Shaping a nanobody against Nostoc Cas6/Cmx6

The target is the type I-MYXAN CRISPR-associated protein Cas6/Cmx6 from an unclassified Nostoc. The sequence used here may be just one domain of it.

Target sequence: MDLIFNLIGETVPLDHGHELFSAIAHFEPELHKLNTVGIHTIVGIPKEGVIQLTKNSRLRIRLPVDQVRLVYPLAGKSLKIGKHTIRLGIPEIYLLEPAERLRSRIVIIQGYQEPGC

The site combines a helical patch around target Val68, Arg69 and Tyr72 with an extended stretch from Ile90 to Glu97, where nonpolar side chains mix with glutamates.

The binder is a nanobody, which starts as: QVQLQESGGGLVQPGGSLRLSCAASGLTDSNYFMGWFRQAPGKEREFVAMIIVIAGFTDYADSVKGRFTISRDNGKNTVYLQMDSLKPEDTAVYYCAATPGRRLRSFSYDGFDSWGQGTQVTVSS

The predicted pose of the binder on its target:
């Protein structure tokens, strides 16, 4: 399943994948031990070492349905990503099609996923 | 087509309990969302509780957390709302809702496609 959070904030670091994972794992340390959760990097407008968030910038987290209790509590939390801070809204929820689940299992990496995978 | 039928409403004293039932038909798998909403006279329909059926995951409006419990019958397409410690403010028509789609965009009434006819709950001395 996907949890897709709206973002409240201005910027994140240009290269934020590791710090994003660390900020999320601060609220749920179990994520360090799992290889089933995919955290997508945040897309926005690159400027001078940062990414400027747009109205379309979101945090997408892909997970097995039985792990939703680990990730859903991120709703309403503030994430400190380096010296930047963003707040997560209430997520949109999407249940993957069987074919999407097969492709997701091929590309799932432990706790972190680069853009363009 | 998904069809929903509520039952179990009635008159109860403050501090009392009721259990609402919603019988669903036309659901072919577990990849859907169900919920309960309520509407008091002159007010908008408001979210009460939801369940992600395949995950067994539940969430609640702040006003009912710790008092209400949404659940599902494993052998039937029936969803329940157990309402404990009822208050006069809980007086409303309660609606069962479902979306057979794989996406829940919002916890407002706009996120759900199918509705029951409603059942009256009255909490009064």
């Amino acid at each position: 399943m996907d949890l897709i959070f709206n973002l409240i904030g201005e910027t994140v670091p240009l290269d934020h994948g590791h710090e994003l994972f660390s900020a999320i794992a601060h609220f749920e340390p179990e994520l360090h031990k799992l290889n089933t959760v995919g955290i997508h990097t945040i897309v926005g407008i690159p400027k001078e070492g940062v990414i400027q968030l747009t109205k379309n910038s979101r945090l997408r987290i892909r997970l097995p349905v039985d792990q939703v209790r680990l990730v859903y509590p991120l709703a309403g939390k503030s994430l400190k990503i380096g010296k930047h801070t963003i707040r997560l809204g209430i997520p949109e929820i999407y249940l993957l099609e069987p074919a999407e689940r097969l492709r997701s299992r091929i590309v799932i990496i432990q706790g972190y996923q680069e853009p363009g995978c | 087509q998904v069809q929903l039928q509520e039952s179990g409403g009635g008159l109860v004293q403050p501090g009392g309990s009721l259990r609402l039932s919603c019988a669903a038909s036309g659901l072919t798998d577990s990849n859907y969302f169900m919920g309960w909403f309520r509407q008091a006279p002159g007010k908008e329909r408001e979210f009460v509780a939801m369940i992600i059926v395949i995950a067994g995951f539940t969430d609640y409006a702040d006003s009912v957390k710790g008092r209400f419990t949404i659940s599902r019958d494993n052998g039937k397409n029936t969803v329940y709302l157990q309402m404990d410690s009822l208050k006069p403010e809980d007086t409303a028509v309660y609606y069962c809702a479902a979306t057979p789609g794989r996406r829940l965009r919002s916890f407002s009434y706009d996120g759900f496609d199918s509705w029951g006819q409603g059942t009256q709950v009255t909490v009064s001395s």

Residues are numbered sequentially along each chain, with no antibody numbering scheme. All structures and effects described here come from computation, and none has been measured. Each variant is made from the best design so far, called the parent, and compared with it.

What happens with aspartate in place of Ile54 and serine in place of Ala55, both in the binder's CDR2 loop?

Prediction: The effect is strongly negative. In the parent, Ile54 rests on target Leu95 and Ala55 on target Val65, whereas the variant has no reliable placement. Putting polar groups against these nonpolar partners is probably costly, though the blame cannot be divided between the two substitutions.

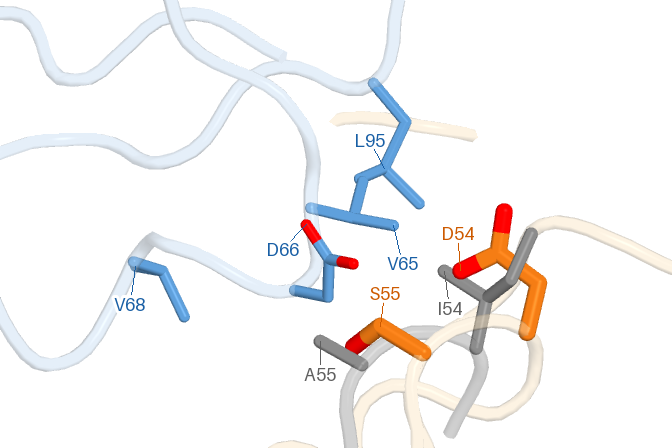
Aspartate in place of Ile54 and serine in place of Ala55, with old side chains gray, new ones orange, and target Val65, Asp66, Val68 and Leu95 blue. Only one of the repeated predictions is pictured each time, with dashes for its possible hydrogen bonds; a bond that most other predictions lack is treated as absent in the text.

How does CDR3 respond to tryptophan in place of Arg102 and isoleucine in place of Arg103?

Prediction: The pair has a large negative effect. The parent's Arg102 forms a salt bridge with target Glu97 and hydrogen bonds to the backbone of target Leu95 and Leu96, while its Arg103 pairs with target Glu92. Hydrophobic replacements remove the positive charges facing this acidic stretch, which may be why no convincing complex emerges.

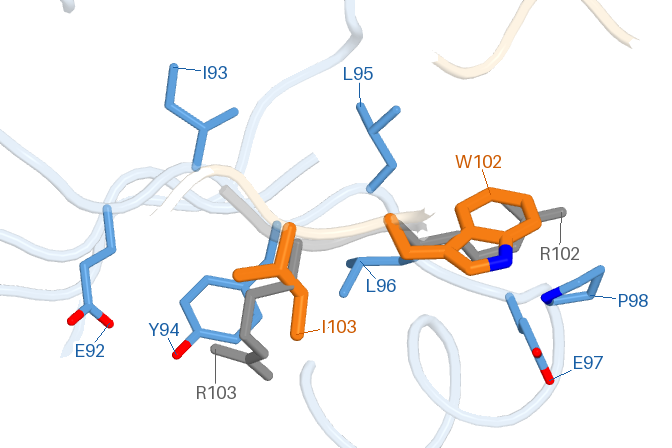
Tryptophan in place of Arg102 and isoleucine in place of Arg103, beside target Glu92 through Pro98.

What about glutamate in place of Phe57, in CDR2?

Prediction: This is strongly negative. The binder's ring lies against Val68, Arg69 and Tyr72 on the target helix. Glutamate could in principle pair with that arginine, but the variant cannot be placed with confidence, suggesting that the patch needs a broad nonpolar surface more than an opposite charge.

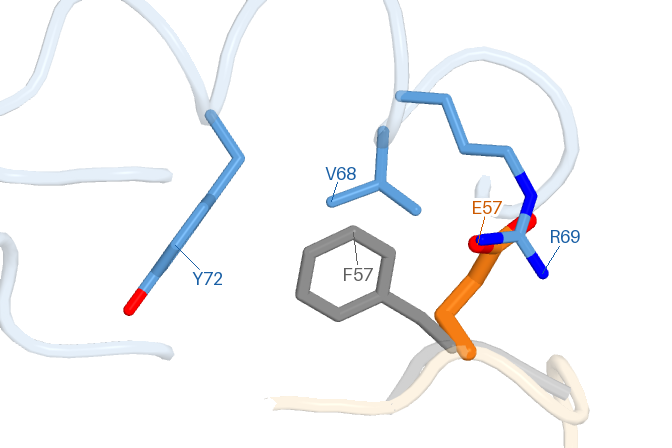
Glutamate in place of Phe57, laid onto the parent's pose beside target Val68, Arg69 and Tyr72.

What comes of valine in place of Ile52 and tyrosine in place of Ala55, also in CDR2?

Prediction: The effect is negative by a wide margin, and the binding geometry becomes uncertain. The parent's Ile52 touches target Ile93, and its Ala55 touches target Val65. Valine may leave a gap, or tyrosine may crowd a spot suited to a methyl group.

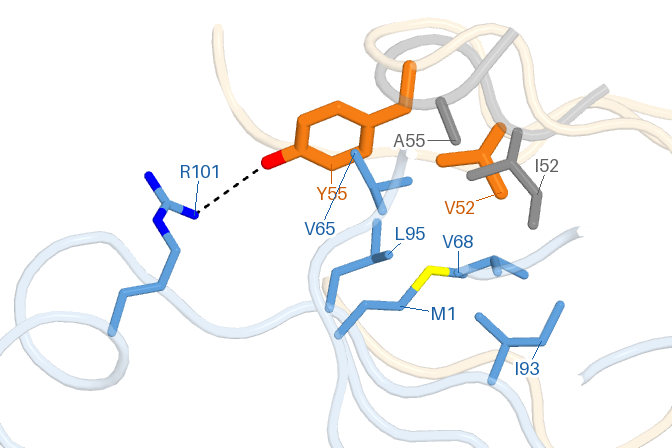
Valine in place of Ile52 and tyrosine in place of Ala55, with target residues including Val65, Val68, Ile93 and Leu95.

How does the binder fare with valine in place of Asn31 in CDR1 and leucine in place of Asp59 in CDR2?

Prediction: The effect is roughly neutral, so the starting design remains the parent. Asn31 only grazes target Leu95, and valine makes no lasting contact. Leucine gives up Asp59's hydrogen bond to target Tyr72 but still lies against it. Elsewhere, binder Tyr32 and Ile52 settle against target Leu95, and binder Arg102 loses its salt bridge to target Glu97. These gains and losses may cancel.

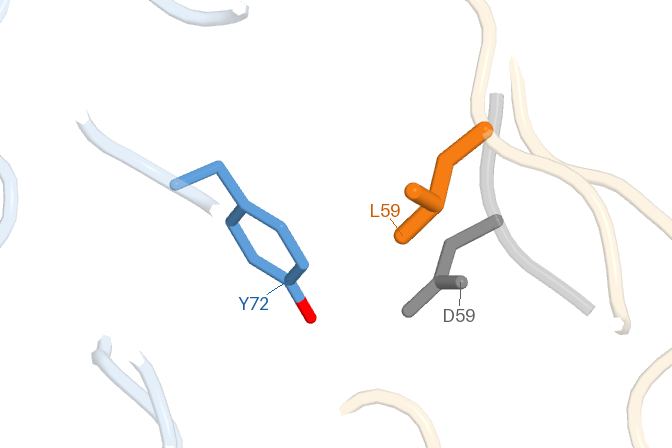
Leucine in place of Asp59, beside target Tyr72.

What follows from asparagine in place of Phe57 and, in CDR3, tyrosine in place of Leu104?

Prediction: A large negative effect follows, with no dependable model of the complex. Small, polar asparagine is an unlikely stand-in for the ring on the target helix. Binder Leu104 makes a backbone hydrogen bond with target Ile93, which a bulkier side chain might disturb, but its share of the loss is unknown.

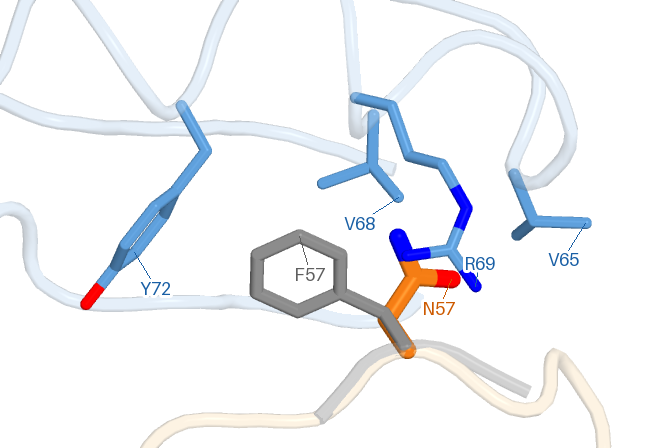
Asparagine in place of Phe57, laid onto the parent's pose near target Val65, Val68, Arg69 and Tyr72.

What happens with lysine in place of Tyr32 in CDR1 and serine in place of Thr99 in CDR3?

Prediction: The effect is positive, and this variant becomes the parent. Where Tyr32 hardly reaches target Leu95, lysine lies against it, plausibly using the hydrocarbon part of its flexible side chain. Binder position 99 has no stable target contact before or after. Binder Arg102 gains a hydrogen bond to the backbone of target Leu95 and loses its salt bridge to target Glu97. Either substitution, or both, could be responsible for the improvement.

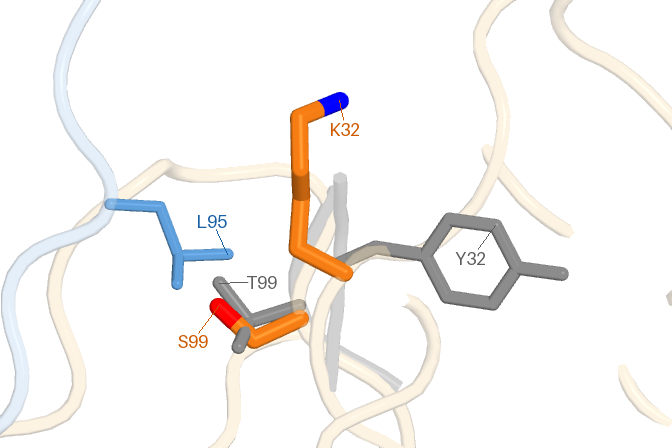
Lysine in place of Tyr32 and serine in place of Thr99, with target Leu95.

How does this parent respond to valine in place of Phe57 and isoleucine in place of Leu104?

Prediction: The result is strongly negative, and the variant finds no clear position on the target. Valine offers the helix much less surface than phenylalanine. The parent's Leu104 now rests against target Ile93 as well as bonding to its backbone, and isoleucine branches differently. Staying hydrophobic is apparently not enough for this pair.

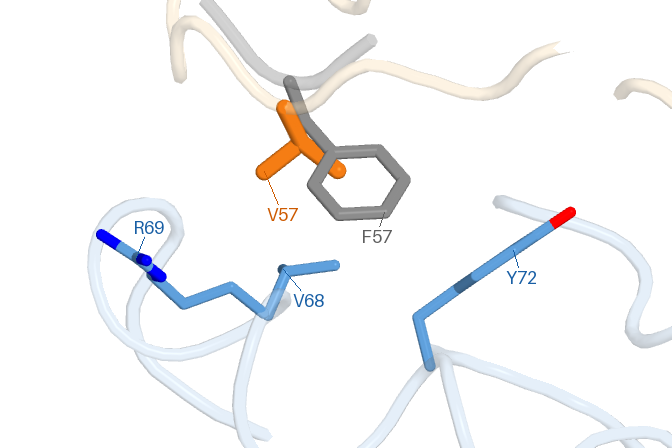
Valine in place of Phe57, beside target Val68, Arg69 and Tyr72.

What does methionine in place of Phe33 do in CDR1?

Prediction: On its own, it has a large negative effect. Binder Phe33 spans target Ile93 and Leu95, and without it no trustworthy pose appears. A flat, rigid ring probably covers these side chains in a way that flexible methionine cannot.

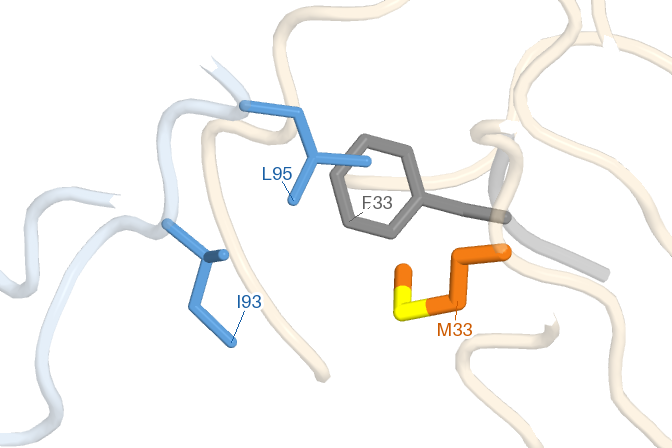
Methionine in place of Phe33, beside target Ile93 and Leu95.

What if the binder has leucine in place of Phe57 and threonine in place of Leu104?

Prediction: The effect is heavily negative, and the arrangement of the complex is unresolved. Leucine lacks the aromatic face that meets the target helix, while threonine offers less nonpolar surface to target Ile93. Either loss could matter.

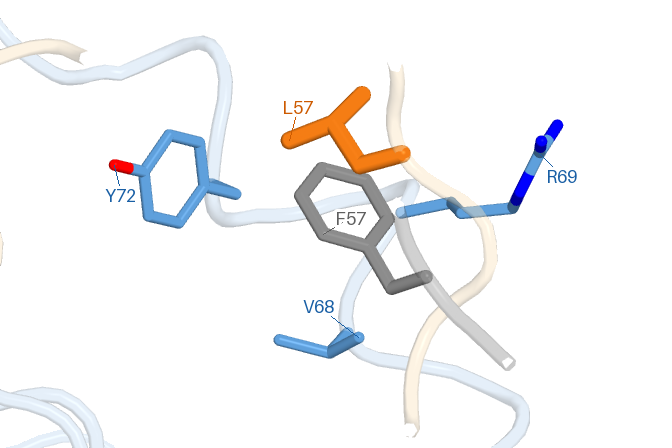
Leucine in place of Phe57, with target Val68, Arg69 and Tyr72.

And methionine in place of Phe57, with the rest of the binder unchanged?

Prediction: This too is strongly negative. Methionine still touches target Val68, Arg69 and Tyr72, and the backbone of binder Gly56 even gains a hydrogen bond to that arginine. The contacts alone do not explain the drop, but a need for the ring's shape and rigidity would fit the other substitutions here.

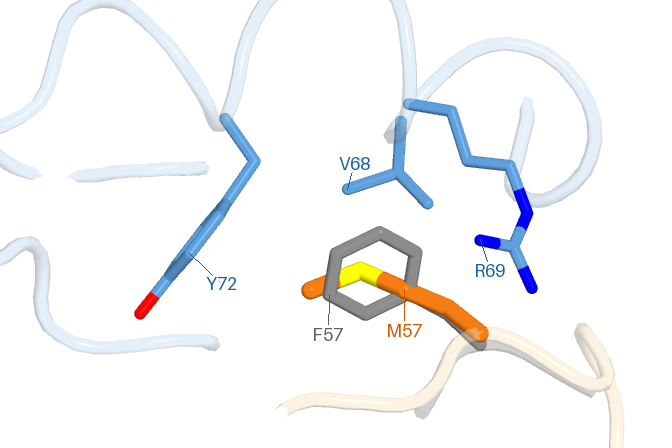
Methionine in place of Phe57, beside target Val68, Arg69 and Tyr72.

What results from valine in place of Phe57 together with tyrosine in place of Phe107, in CDR3?

Prediction: The combined effect is large and negative. Valine keeps the ring's partners on the helix. Binder Phe107 lies against target Tyr72, Ile90 and Ile93, whereas tyrosine hydrogen bonds to Tyr72 and keeps only the packing with Ile90. Binder Arg102 gains salt bridges to target Glu97 and Glu100 but loses its bond to the target's Leu96 backbone, and binder Ala55 leaves target Val65. The new polar contacts seem unable to make up for poorer packing.

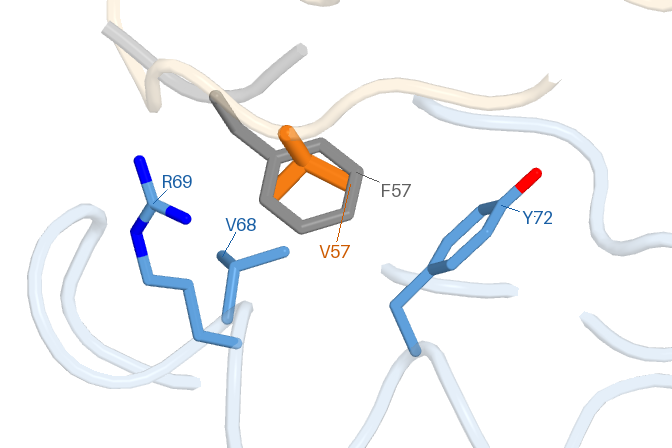
Valine in place of Phe57, near target Val68, Arg69 and Tyr72.

What about threonine in place of Pro100, in CDR3?

Prediction: The substitution has a positive effect and is carried forward. Neither residue holds a contact with the target. Binder Arg102 loses its added hydrogen bond to target Leu95, and binder Phe107 comes away from target Tyr72, so the contacts do not account for the gain. Removing proline's backbone constraint may let the loop adopt a more comfortable shape.

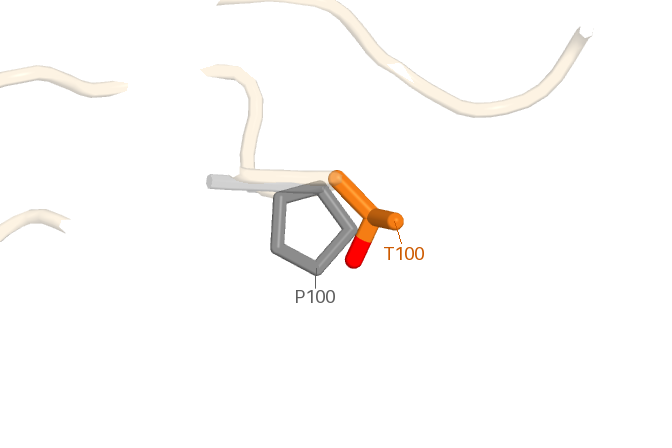
Threonine in place of Pro100, with no target residue close enough to draw.

How does that loop take tryptophan in place of Arg102 and serine in place of Leu104?

Prediction: The effect is sharply negative. The backbone pairing with target Leu95 and Ile93 survives, but tryptophan loses arginine's hydrogen bond to the target's Leu96 backbone, and serine loses leucine's packing against target Ile93. Binder Arg103 also stops packing against target Glu92. Backbone pairing appears to need support from the side chains.

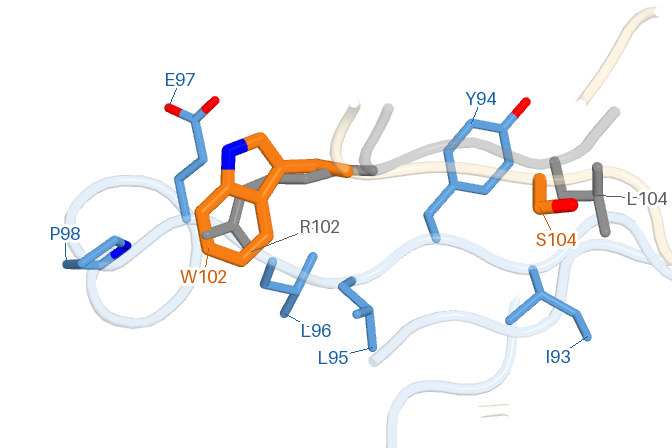
Tryptophan in place of Arg102 and serine in place of Leu104, along target Ile93 through Pro98.

What does valine in place of Arg102 do to the binder by itself?

Prediction: It has a large negative effect. Valine keeps the backbone pairing and touches target Tyr94 and Leu95, but no longer reaches Leu96 or Glu97. Binder Arg105 also loses its salt bridge to target Glu92. This isolates position 102, where arginine's combination of reach and hydrogen bonding probably matters.

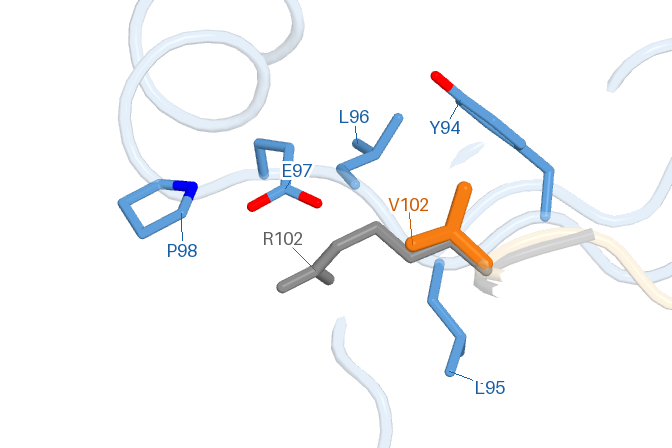
Valine in place of Arg102, beside target Tyr94 through Pro98.

What happens farther along CDR3, with alanine in place of Ser106 and arginine in place of Phe107?

Prediction: The effect is positive, and both substitutions join the parent. Ser106 has no persistent target contact, but alanine nestles against target Tyr72 and Pro91 and forms a backbone hydrogen bond with that proline. Binder Phe107 by now rests only on target Ile90, and arginine just brushes that residue and Tyr72. Binder Arg105 lets go of target Glu92, and binder Leu104 loses its packing with target Ile93. Longer backbone pairing may outweigh those losses, though neither substitution can be credited alone.

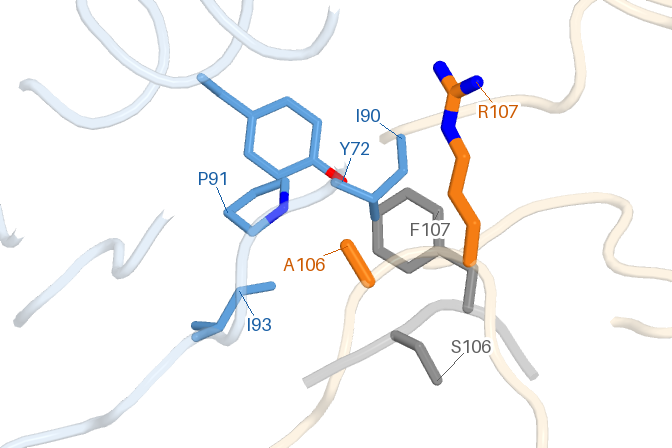
Alanine in place of Ser106 and arginine in place of Phe107, with the old binder laid onto the new pose beside target Tyr72, Ile90, Pro91 and Ile93.

What comes of asparagine in place of Asp113, in CDR3?

Prediction: The effect is essentially neutral, and the parent is kept. Neither side chain engages the target steadily, so the charge here seems to matter little.

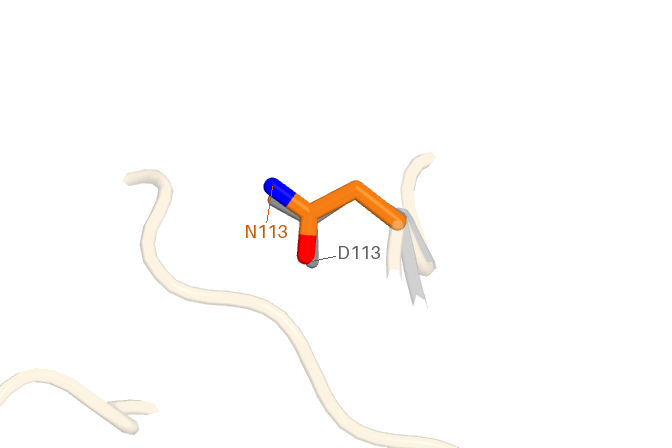
Asparagine in place of Asp113, with no target residue near enough to show.

The best design overall carries Lys32, Ser99, Thr100, Ala106 and Arg107. Its predicted improvement over the start is large, and its interface is modelled with confidence.

Final sequence: QVQLQESGGGLVQPGGSLRLSCAASGLTDSNKFMGWFRQAPGKEREFVAMIIVIAGFTDYADSVKGRFTISRDNGKNTVYLQMDSLKPEDTAVYYCAASTGRRLRARSYDGFDSWGQGTQVTVSS

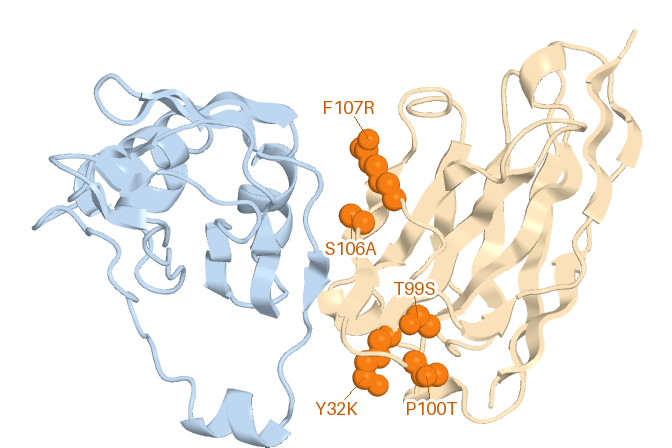
The whole final complex, with the target pale blue, the binder pale orange and side chains that differ from the start as orange spheres.

The predictions favor a binder that covers the target's nonpolar patches closely: Phe57 on the helix, Phe33 across target Ile93 and Leu95, and Ile52, Ile54 and a small Ala55 alongside. Binder Lys32 adds contact with target Leu95. In CDR3, they favor backbone pairing from Arg102, Leu104 and Ala106 to target Leu95, Ile93 and Pro91, with threonine preferred to proline at binder position 100. The long, hydrogen-bonding Arg102 is worth keeping even without its salt bridge, and Arg103 supplies a positive partner for target Glu92.

The changes to avoid, on these predictions, are replacing binder Phe33 or Phe57 with nonaromatic side chains, even hydrophobic ones, making positions 54 and 55 polar together, and trading Arg102 for a nonpolar residue.